# Fitting a minibinder to a Flavobacterium DUF3592 protein

A phenylalanine sits amid the hydrophobic side chains of a helix in our target, a DUF3592 domain-containing protein from an unclassified Flavobacterium. The site also takes in a glycine-rich loop and strands bearing both positive and negative charges.

Target sequence: MINKLILKEAQILNFLYLMFILGSLYAVYRGTHRQDYLKQNCEFTIGRAFEYTGTGGNNGFVAYKYFVNGSIYKGDVRRNFEKASPLGKYYVLKYSKIKPEISEIYLNEEVTDSGKIVKAGFKYQKE

Starting binder, 63 residues: SPFPGVSEEEYERFVQEFGELFDELSYVLRKEGGPEALATAIDLIRRMFALLQELFRKIRAAQ

Backbone model:
């Protein structure tokens, strides 16, 4: 005999799965436009990694901040567990001139020149 | 645990694993685009639903 509860659960799960796939299609379409902003009208500055983040308990992401025209912006990037901590360090960052909240940090391009760091909007923090 | 048939340890493990997949899905959907990002998103959604199905299986087994 078919269990009515099992059949209802399967229908509910299939509907939720479809809704997530459709939502993902929309979000990926928007993400394609994000990459266009970074390719066409971008500028380079410096960002500072400051915190590990994530809701899953492994803190799998790195939060960073940067300044554009005196305003502070934040972003995140995947953590590389095989590399030394990026926290407290400064890196090359690319942002969209049209939408400065759209950014990409380069954790392989550390900046140690204090003059460049101060010009990017950070307070001097050498001790 | 808030669910019959699911221990507190099992519930905490489910929350952690589901949260890790959700974080990665959120990142992909916010930061990446194109067919590779879509494929990654679908894979993450499949994994999240597999965790939900396992949780439901445990709940059903307790009834």
């Amino acid at each position: 005999m078919i269990n009515k509860l099992i059949l209802k659960e399967a229908q509910i799960l299939n509907f939720l799965y479809l809704m997530f796939i459709l939502g993902s299609l929309y979000a990926v379409y928007r993400g394609t436009h994000r990459q266009d902003y970074l390719k066409q009208n971008c500028e380079f500055t410096i960002g500072r990694a400051f915190e590990y983040t994530g809701t899953g308990g492994n803190n799998g992401f790195v939060a960073y901040k940067y300044f554009v025209n005196g305003s502070i912006y934040k972003g995140d990037v995947r953590r590389n567990f095989e590399k030394a901590s990026p926290l407290g360090k400064y890196y090359v960052l690319k942002y969209s001139k049209i939408k400065p909240e759209i950014s990409e940090i380069y954790l392989n391009e550390e900046v140690t020149d204090s003059g460049k760091i101060v010009k990017a909007g950070f307070k001097y923090q050498k001790e | 645990s808030p669910f019959p048939g699911v221990s507190e340890e099992e519930y905490e493990r489910f929350v952690q694993e589901f949260g890790e997949l959700f974080d990665e899905l959120s990142y992909v959907l916010r930061k990446e685009g194109g067919p590779e990002a879509l494929a990654t998103a679908i894979d993450l959604i499949r994994r999240m639903f597999a965790l939900l199905q396992e949780l439901f299986r445990k709940i059903r087994a307790a009834q």

The binder's first helix reaches the target's loop and strands through D23, E24, Y27 and K31, while its second lays L38, I42, I45 and F49 along the target helix. All structures here are predicted, and every binding outcome is computed from them rather than measured. Each trial alters the incumbent, the best design so far.

## The binder's periphery

Trial 1 makes the swap R13E, which is predicted to be binding-neutral. Neither side chain at this first-helix position keeps a steady contact with the target, which probably explains why reversing the charge matters so little.

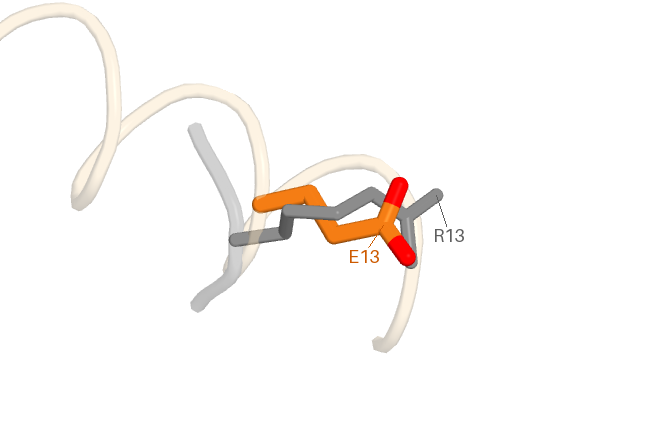
Binder swap R13E, with the old side chain gray and the new one orange; target residues, blue in close-ups, are too distant to appear. Each close-up shows one of several predicted models, with close polar atoms joined by dashes; the discussion ignores those that don't recur across predictions.

In trial 2, incorporating P35L and I59R is not expected to alter affinity. Neither second-helix position engages the target, before or after. Elsewhere, binder L52 and R60 gain packing on target L13 and I6, while binder G34 loses its backbone hydrogen bond to target T32.

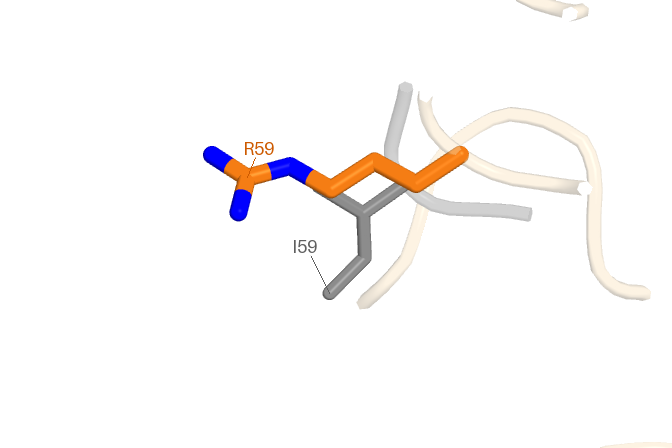
Binder swap I59R, with no target residue near enough to draw.

## The glycine-rich loop and charged strands

Trial 3 pairs Q16H with G19A, and the prediction shows no departure from the incumbent. Old and new residues alike only graze the target loop around G56, so there seems little to gain or lose.

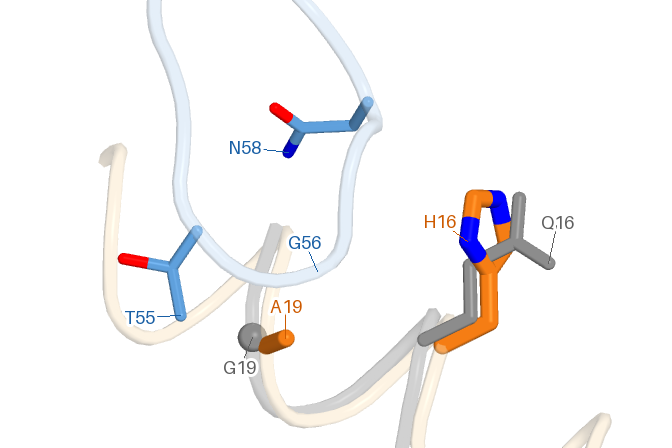
G19A and Q16H beside target T55, G56 and N58.

With D23S and K31D in trial 4, predicted affinity sinks far below the incumbent's. Binder D23 hydrogen-bonds to target T55 and G56, and binder K31 forms a salt bridge with target D76. Serine may be too short for that network, and aspartate may repel D76, but the variant cannot be placed reliably enough to check.

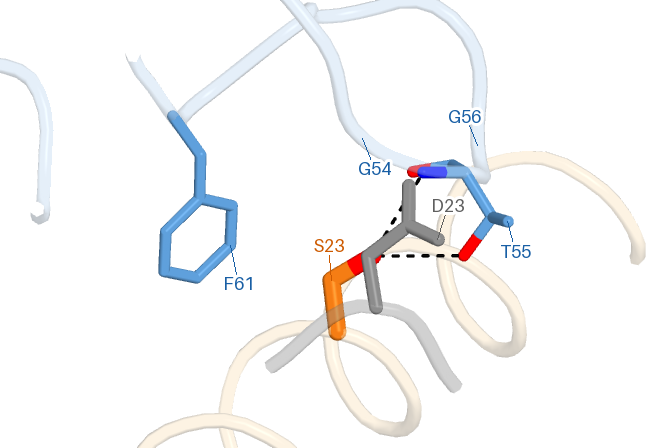
D23S with target G54, T55, G56 and F61.

Trial 5 introduces E24Y and E32Y, which together hinder modelled binding. Both first-helix glutamates form salt bridges with target R78, something neutral tyrosine cannot do. Lost charge pairing is a plausible cause, although the new binding geometry is uncertain.

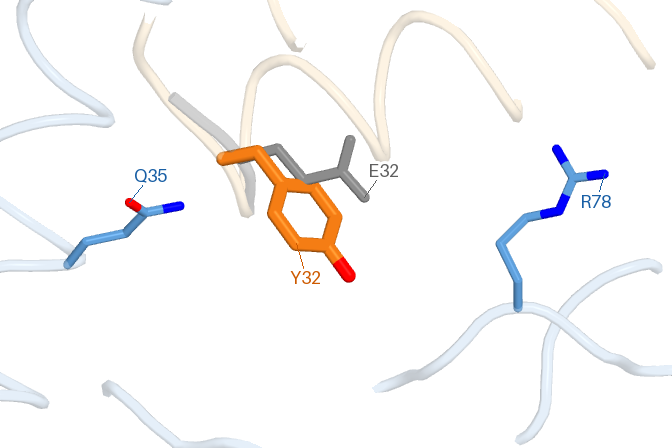
E32Y near target Q35 and R78.

Incorporating G19Y, E20N, E24Y and R60Y in trial 6 is expected to reduce affinity. In the incumbent, binder G19 skims the target loop, E20 rests on its G56 and N58, and binder E24 and R60 pair with target R78 and E9. Removing those charges may hurt, but no dependable pose emerges and no swap is isolated.

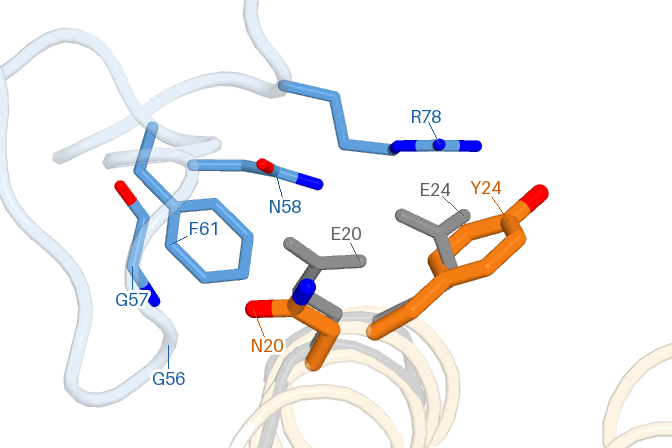
E20N and E24Y with target G56, G57, N58, F61 and R78.

## Along the target helix and its border with the strands

Trial 7 combines S26F, R46D, F49M and I59R, and the computed verdict is a large improvement over the incumbent. Binder M49 keeps the phenylalanine's packing on target L16, Y17 and F20 but leaves L13, and binder R59 gains a salt bridge to target E9. Binder position 26 still lacks a steady contact, and position 46 still only brushes target Y17.

Binder F22 and M48 also settle on target F20, while contacts with target I21 and T32 are shed. Flexible methionine may let its neighbors close in, but the credit belongs to the set, particularly as I59R brought no gain alongside P35L. All four swaps carry forward.

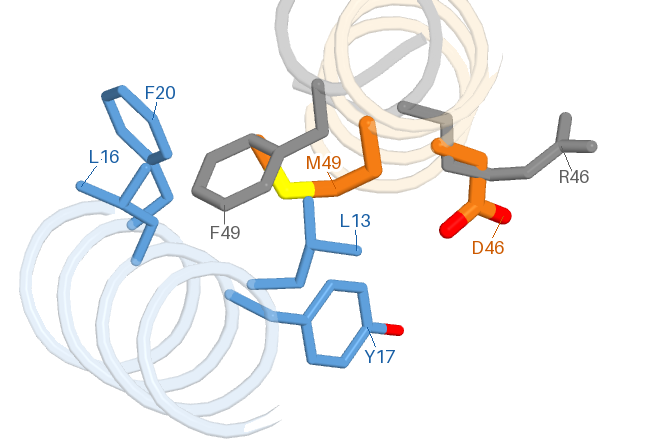
F49M and R46D with target L13, L16, Y17 and F20.

In trial 8, the E32P variant's predicted affinity falls below the incumbent's. The salt bridge to target R78 gives way to glancing contact with target G31 and R34. Proline may also disturb the end of the first helix, but charge loss would fit both this result and trial 5.

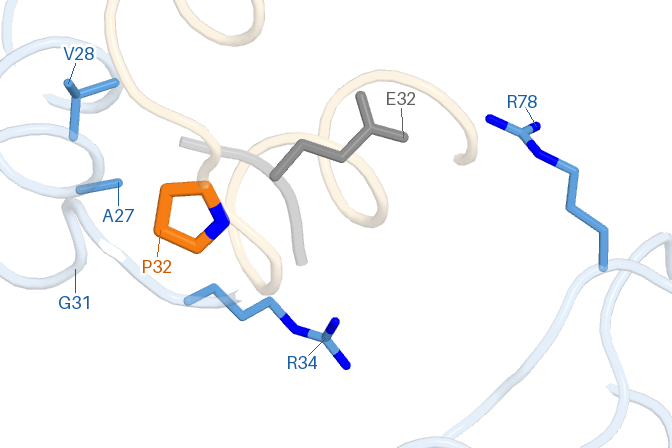
E32P among target A27, V28, G31, R34 and R78.

Trial 9 tries L29H with R60L, a pair modelled as binding-neutral. Binder H29 retains packing on target S24 and A27 and adds a hydrogen bond to that serine. Binder L60 gives up the salt bridge to target E9 and lies against target L5 and I6. Gains and losses may cancel, and neither swap is kept.

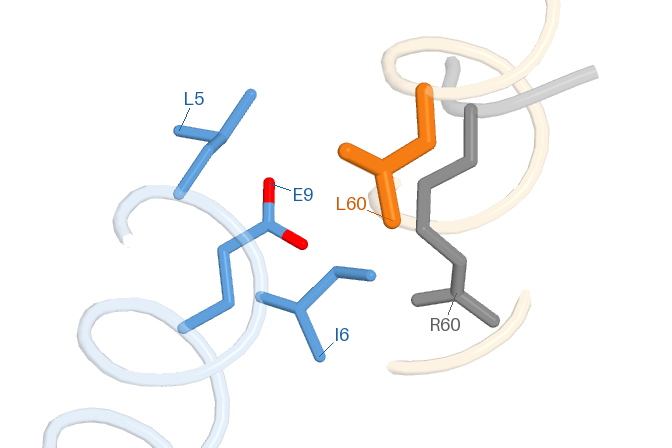
R60L beside target L5, I6 and E9.

Incorporating K31D and I45F in trial 10 is predicted to reduce affinity. Binder D31 gains a salt bridge to target R34 but now faces a like charge in target D76, and binder Y27 loses contact with target D76 and V77. Binder F45 stays on target Y17 and F20 while trading I21 for L16. Both trials containing K31D suggest that D76 is the more valuable partner, though neither tests the swap alone.

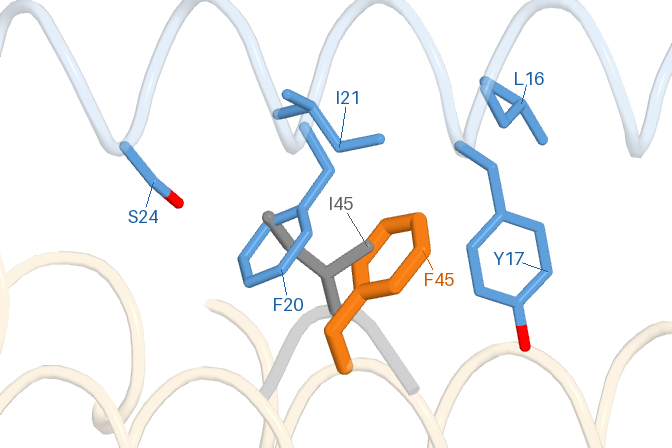
I45F with target L16, Y17, F20, I21 and S24.

Trial 11 brings L25A and Y27F, and the prediction is an improvement over the incumbent. Binder F27 covers target F61, D76, V77 and R78 just as tyrosine does, so the hydroxyl appears dispensable. Shortening binder L25 removes its contact with target F20, which binder F18 now reaches, perhaps using the freed space. Both swaps are kept.

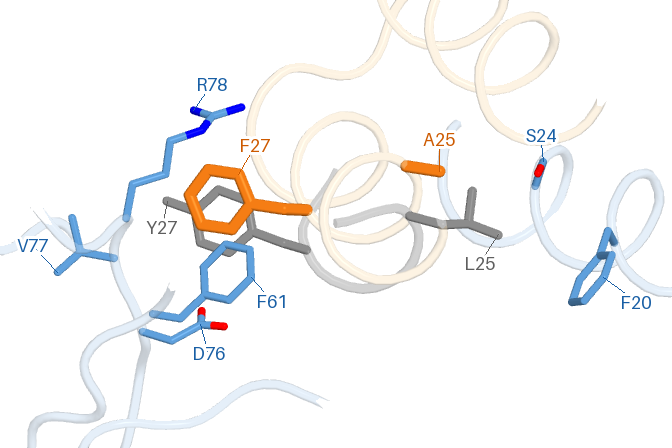
Y27F and L25A with target F20, S24, F61, D76, V77 and R78.

With I42E in trial 12, computed affinity drops below the incumbent's. The second-helix isoleucine only skims target Y17 and I21, and glutamate holds no steady contact. Binder L38 also loses target L25, and binder D46 loses a hydrogen bond to target Y17. A charge beside this hydrophobic surface may unsettle the neighboring contacts.

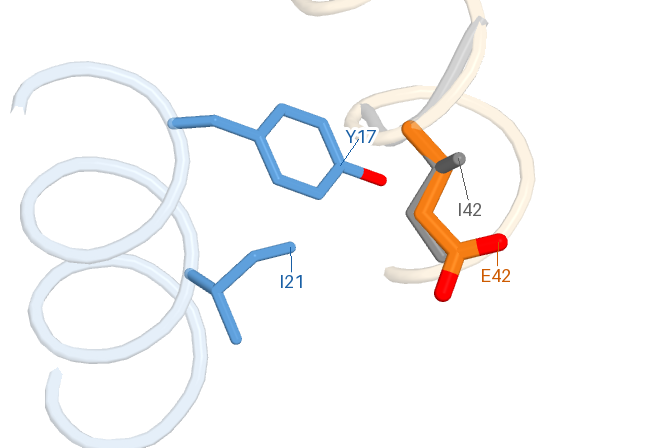
I42E near target Y17 and I21.

Trial 13 makes the single swap L29M, which hinders predicted binding. Both side chains reach from the first helix to target S24, A27 and V28, so the contacts do not explain the decline.

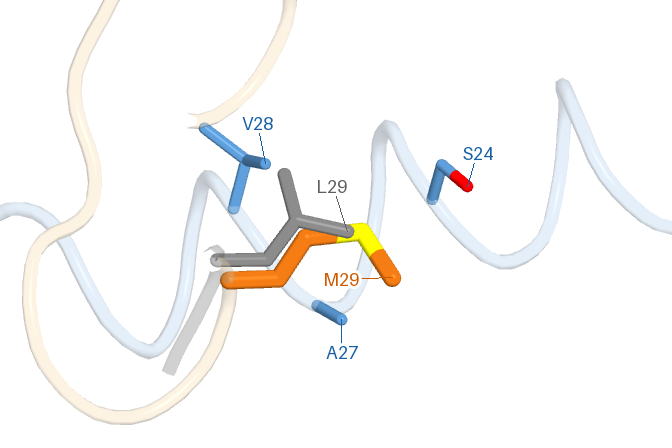
L29M against target S24, A27 and V28.

In trial 14, incorporating Q16E, A25L, M49F and R59I is expected to reduce affinity sharply. Binder L25 and F49 regain target F20 and L13, respectively, but binder F18 leaves F20 and the salt bridge from position 59 to target E9 disappears. Binder position 16 slips off target G57. Three of these swaps undo retained changes, which supports their collective value, although Q16E may share the blame.

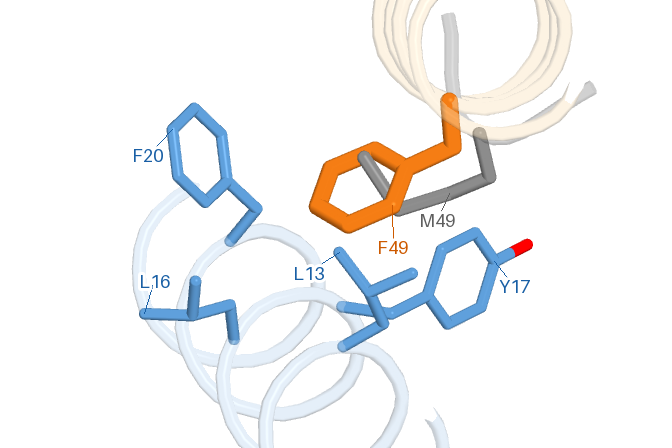
M49F with target L13, L16, Y17 and F20.

Trial 15 combines F27I, L29E, R30I and R60K, giving a steep computed decline from the incumbent. Binder I27 keeps only target F61 and R78, and the swaps at 30 and 60 forfeit salt bridges to target D76 and E9. Binder E29 hydrogen-bonds to target S24 but puts a charge against nonpolar A27 and V28. Binder D23 also loosens its hold on the loop, so several causes are possible.

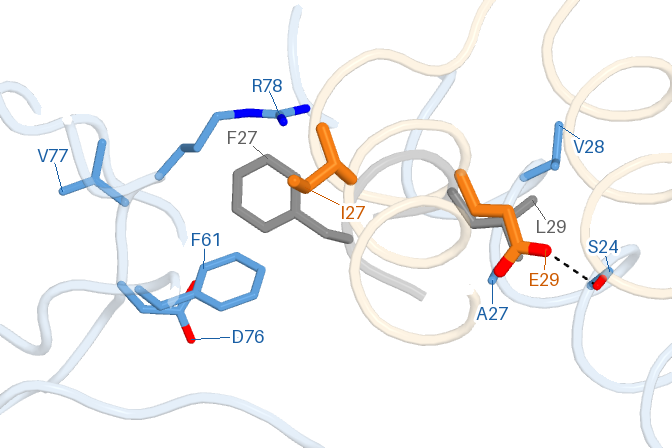
L29E and F27I with target S24, A27, V28, F61, D76, V77 and R78.

## Around target F20, S24 and F61

In trial 16, the L29A variant's predicted affinity rises above the incumbent's. Alanine keeps target A27 and V28 but vacates S24, and binder F26 now lies against target G23 and S24. Binder I42 regains target I21, while binder F27 lets go of target D76.

A small side chain plausibly makes room for the F26 ring. None of the larger replacements at 29 gave a better design, though histidine was tolerated alongside R60L. L29A carries forward.

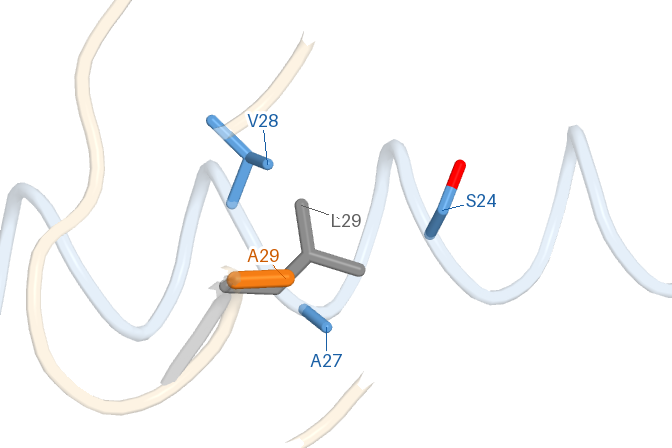
L29A beside target S24, A27 and V28.

Trial 17 introduces F27H, K31A, M48L and F56V, which together greatly hinder modelled binding. The incumbent uses F27 on the target strands, K31 on target D76, M48 on target F20, and F56 on target E9 and L13. The swaps remove a charge and aromatic surface, possibly weakening several patches at once, but the variant's placement is too uncertain to say.

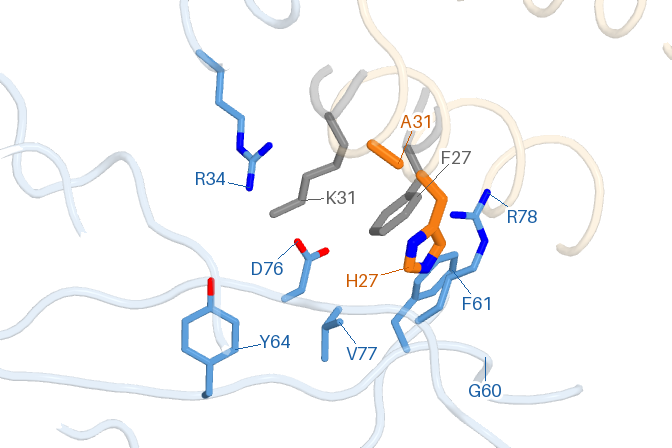
K31A and F27H, laid onto the earlier design's pose, with target R34, F61, D76, V77 and R78 among the residues drawn.

Incorporating M48F in trial 18 is predicted to reduce affinity steeply. This second-helix position still touches target F20, yet binder F18 loses that same residue and binder F26 leaves target G23 and S24. The rigid ring probably crowds a cluster that flexible methionine accommodates, and branched leucine may have had a similar problem in trial 17.

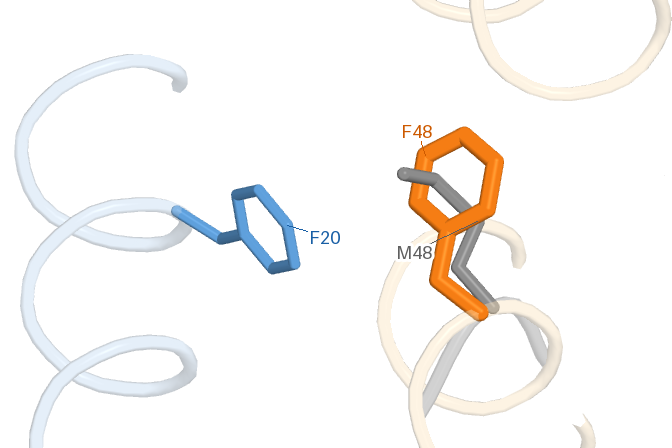
M48F against target F20.

## The whole interface

The best design comes from trial 16 and carries L25A, S26F, Y27F, L29A, R46D, F49M and I59R. It is predicted to bind far better than the start, with a confidently modelled interface.

Final sequence: SPFPGVSEEEYERFVQEFGELFDEAFFVARKEGGPEALATAIDLIDRMMALLQELFRKRRAAQ

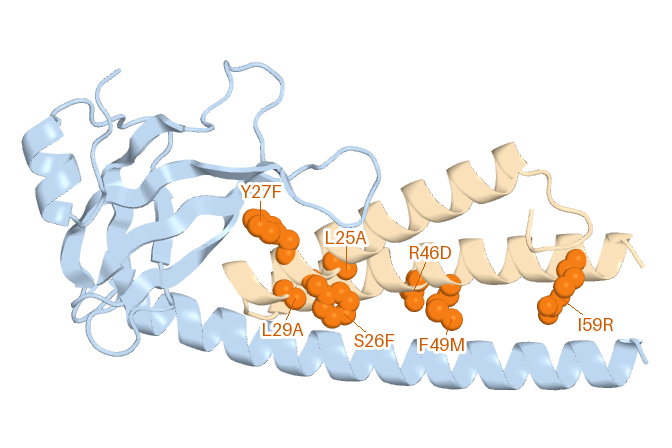
The final complex, with the target pale blue, the binder pale orange and side chains that differ from the start as orange spheres.

The predictions favor a hydrophobic cluster around target F20, built from binder F18, F22, F26, I45, M48 and M49. Fit seems to count for more than bulk: single swaps favor methionine over phenylalanine at binder position 48, alanine over leucine or methionine at 29, and isoleucine over glutamate at 42. Alanine at 25, methionine at 49 and phenylalanines at 26 and 27 have support only from combined swaps.

Around that cluster, the models favor keeping binder D23 on the glycine-rich loop and an aromatic ring at 27 across the strands. They also favor complementary charges, with binder E24 and E32 facing target R78, binder R30 and K31 facing target D76, and binder R59 and R60 facing target E9. They argue against stripping several of these pairs, putting proline at binder position 32, adding charge beside target I21, or crowding the side chains around target F20.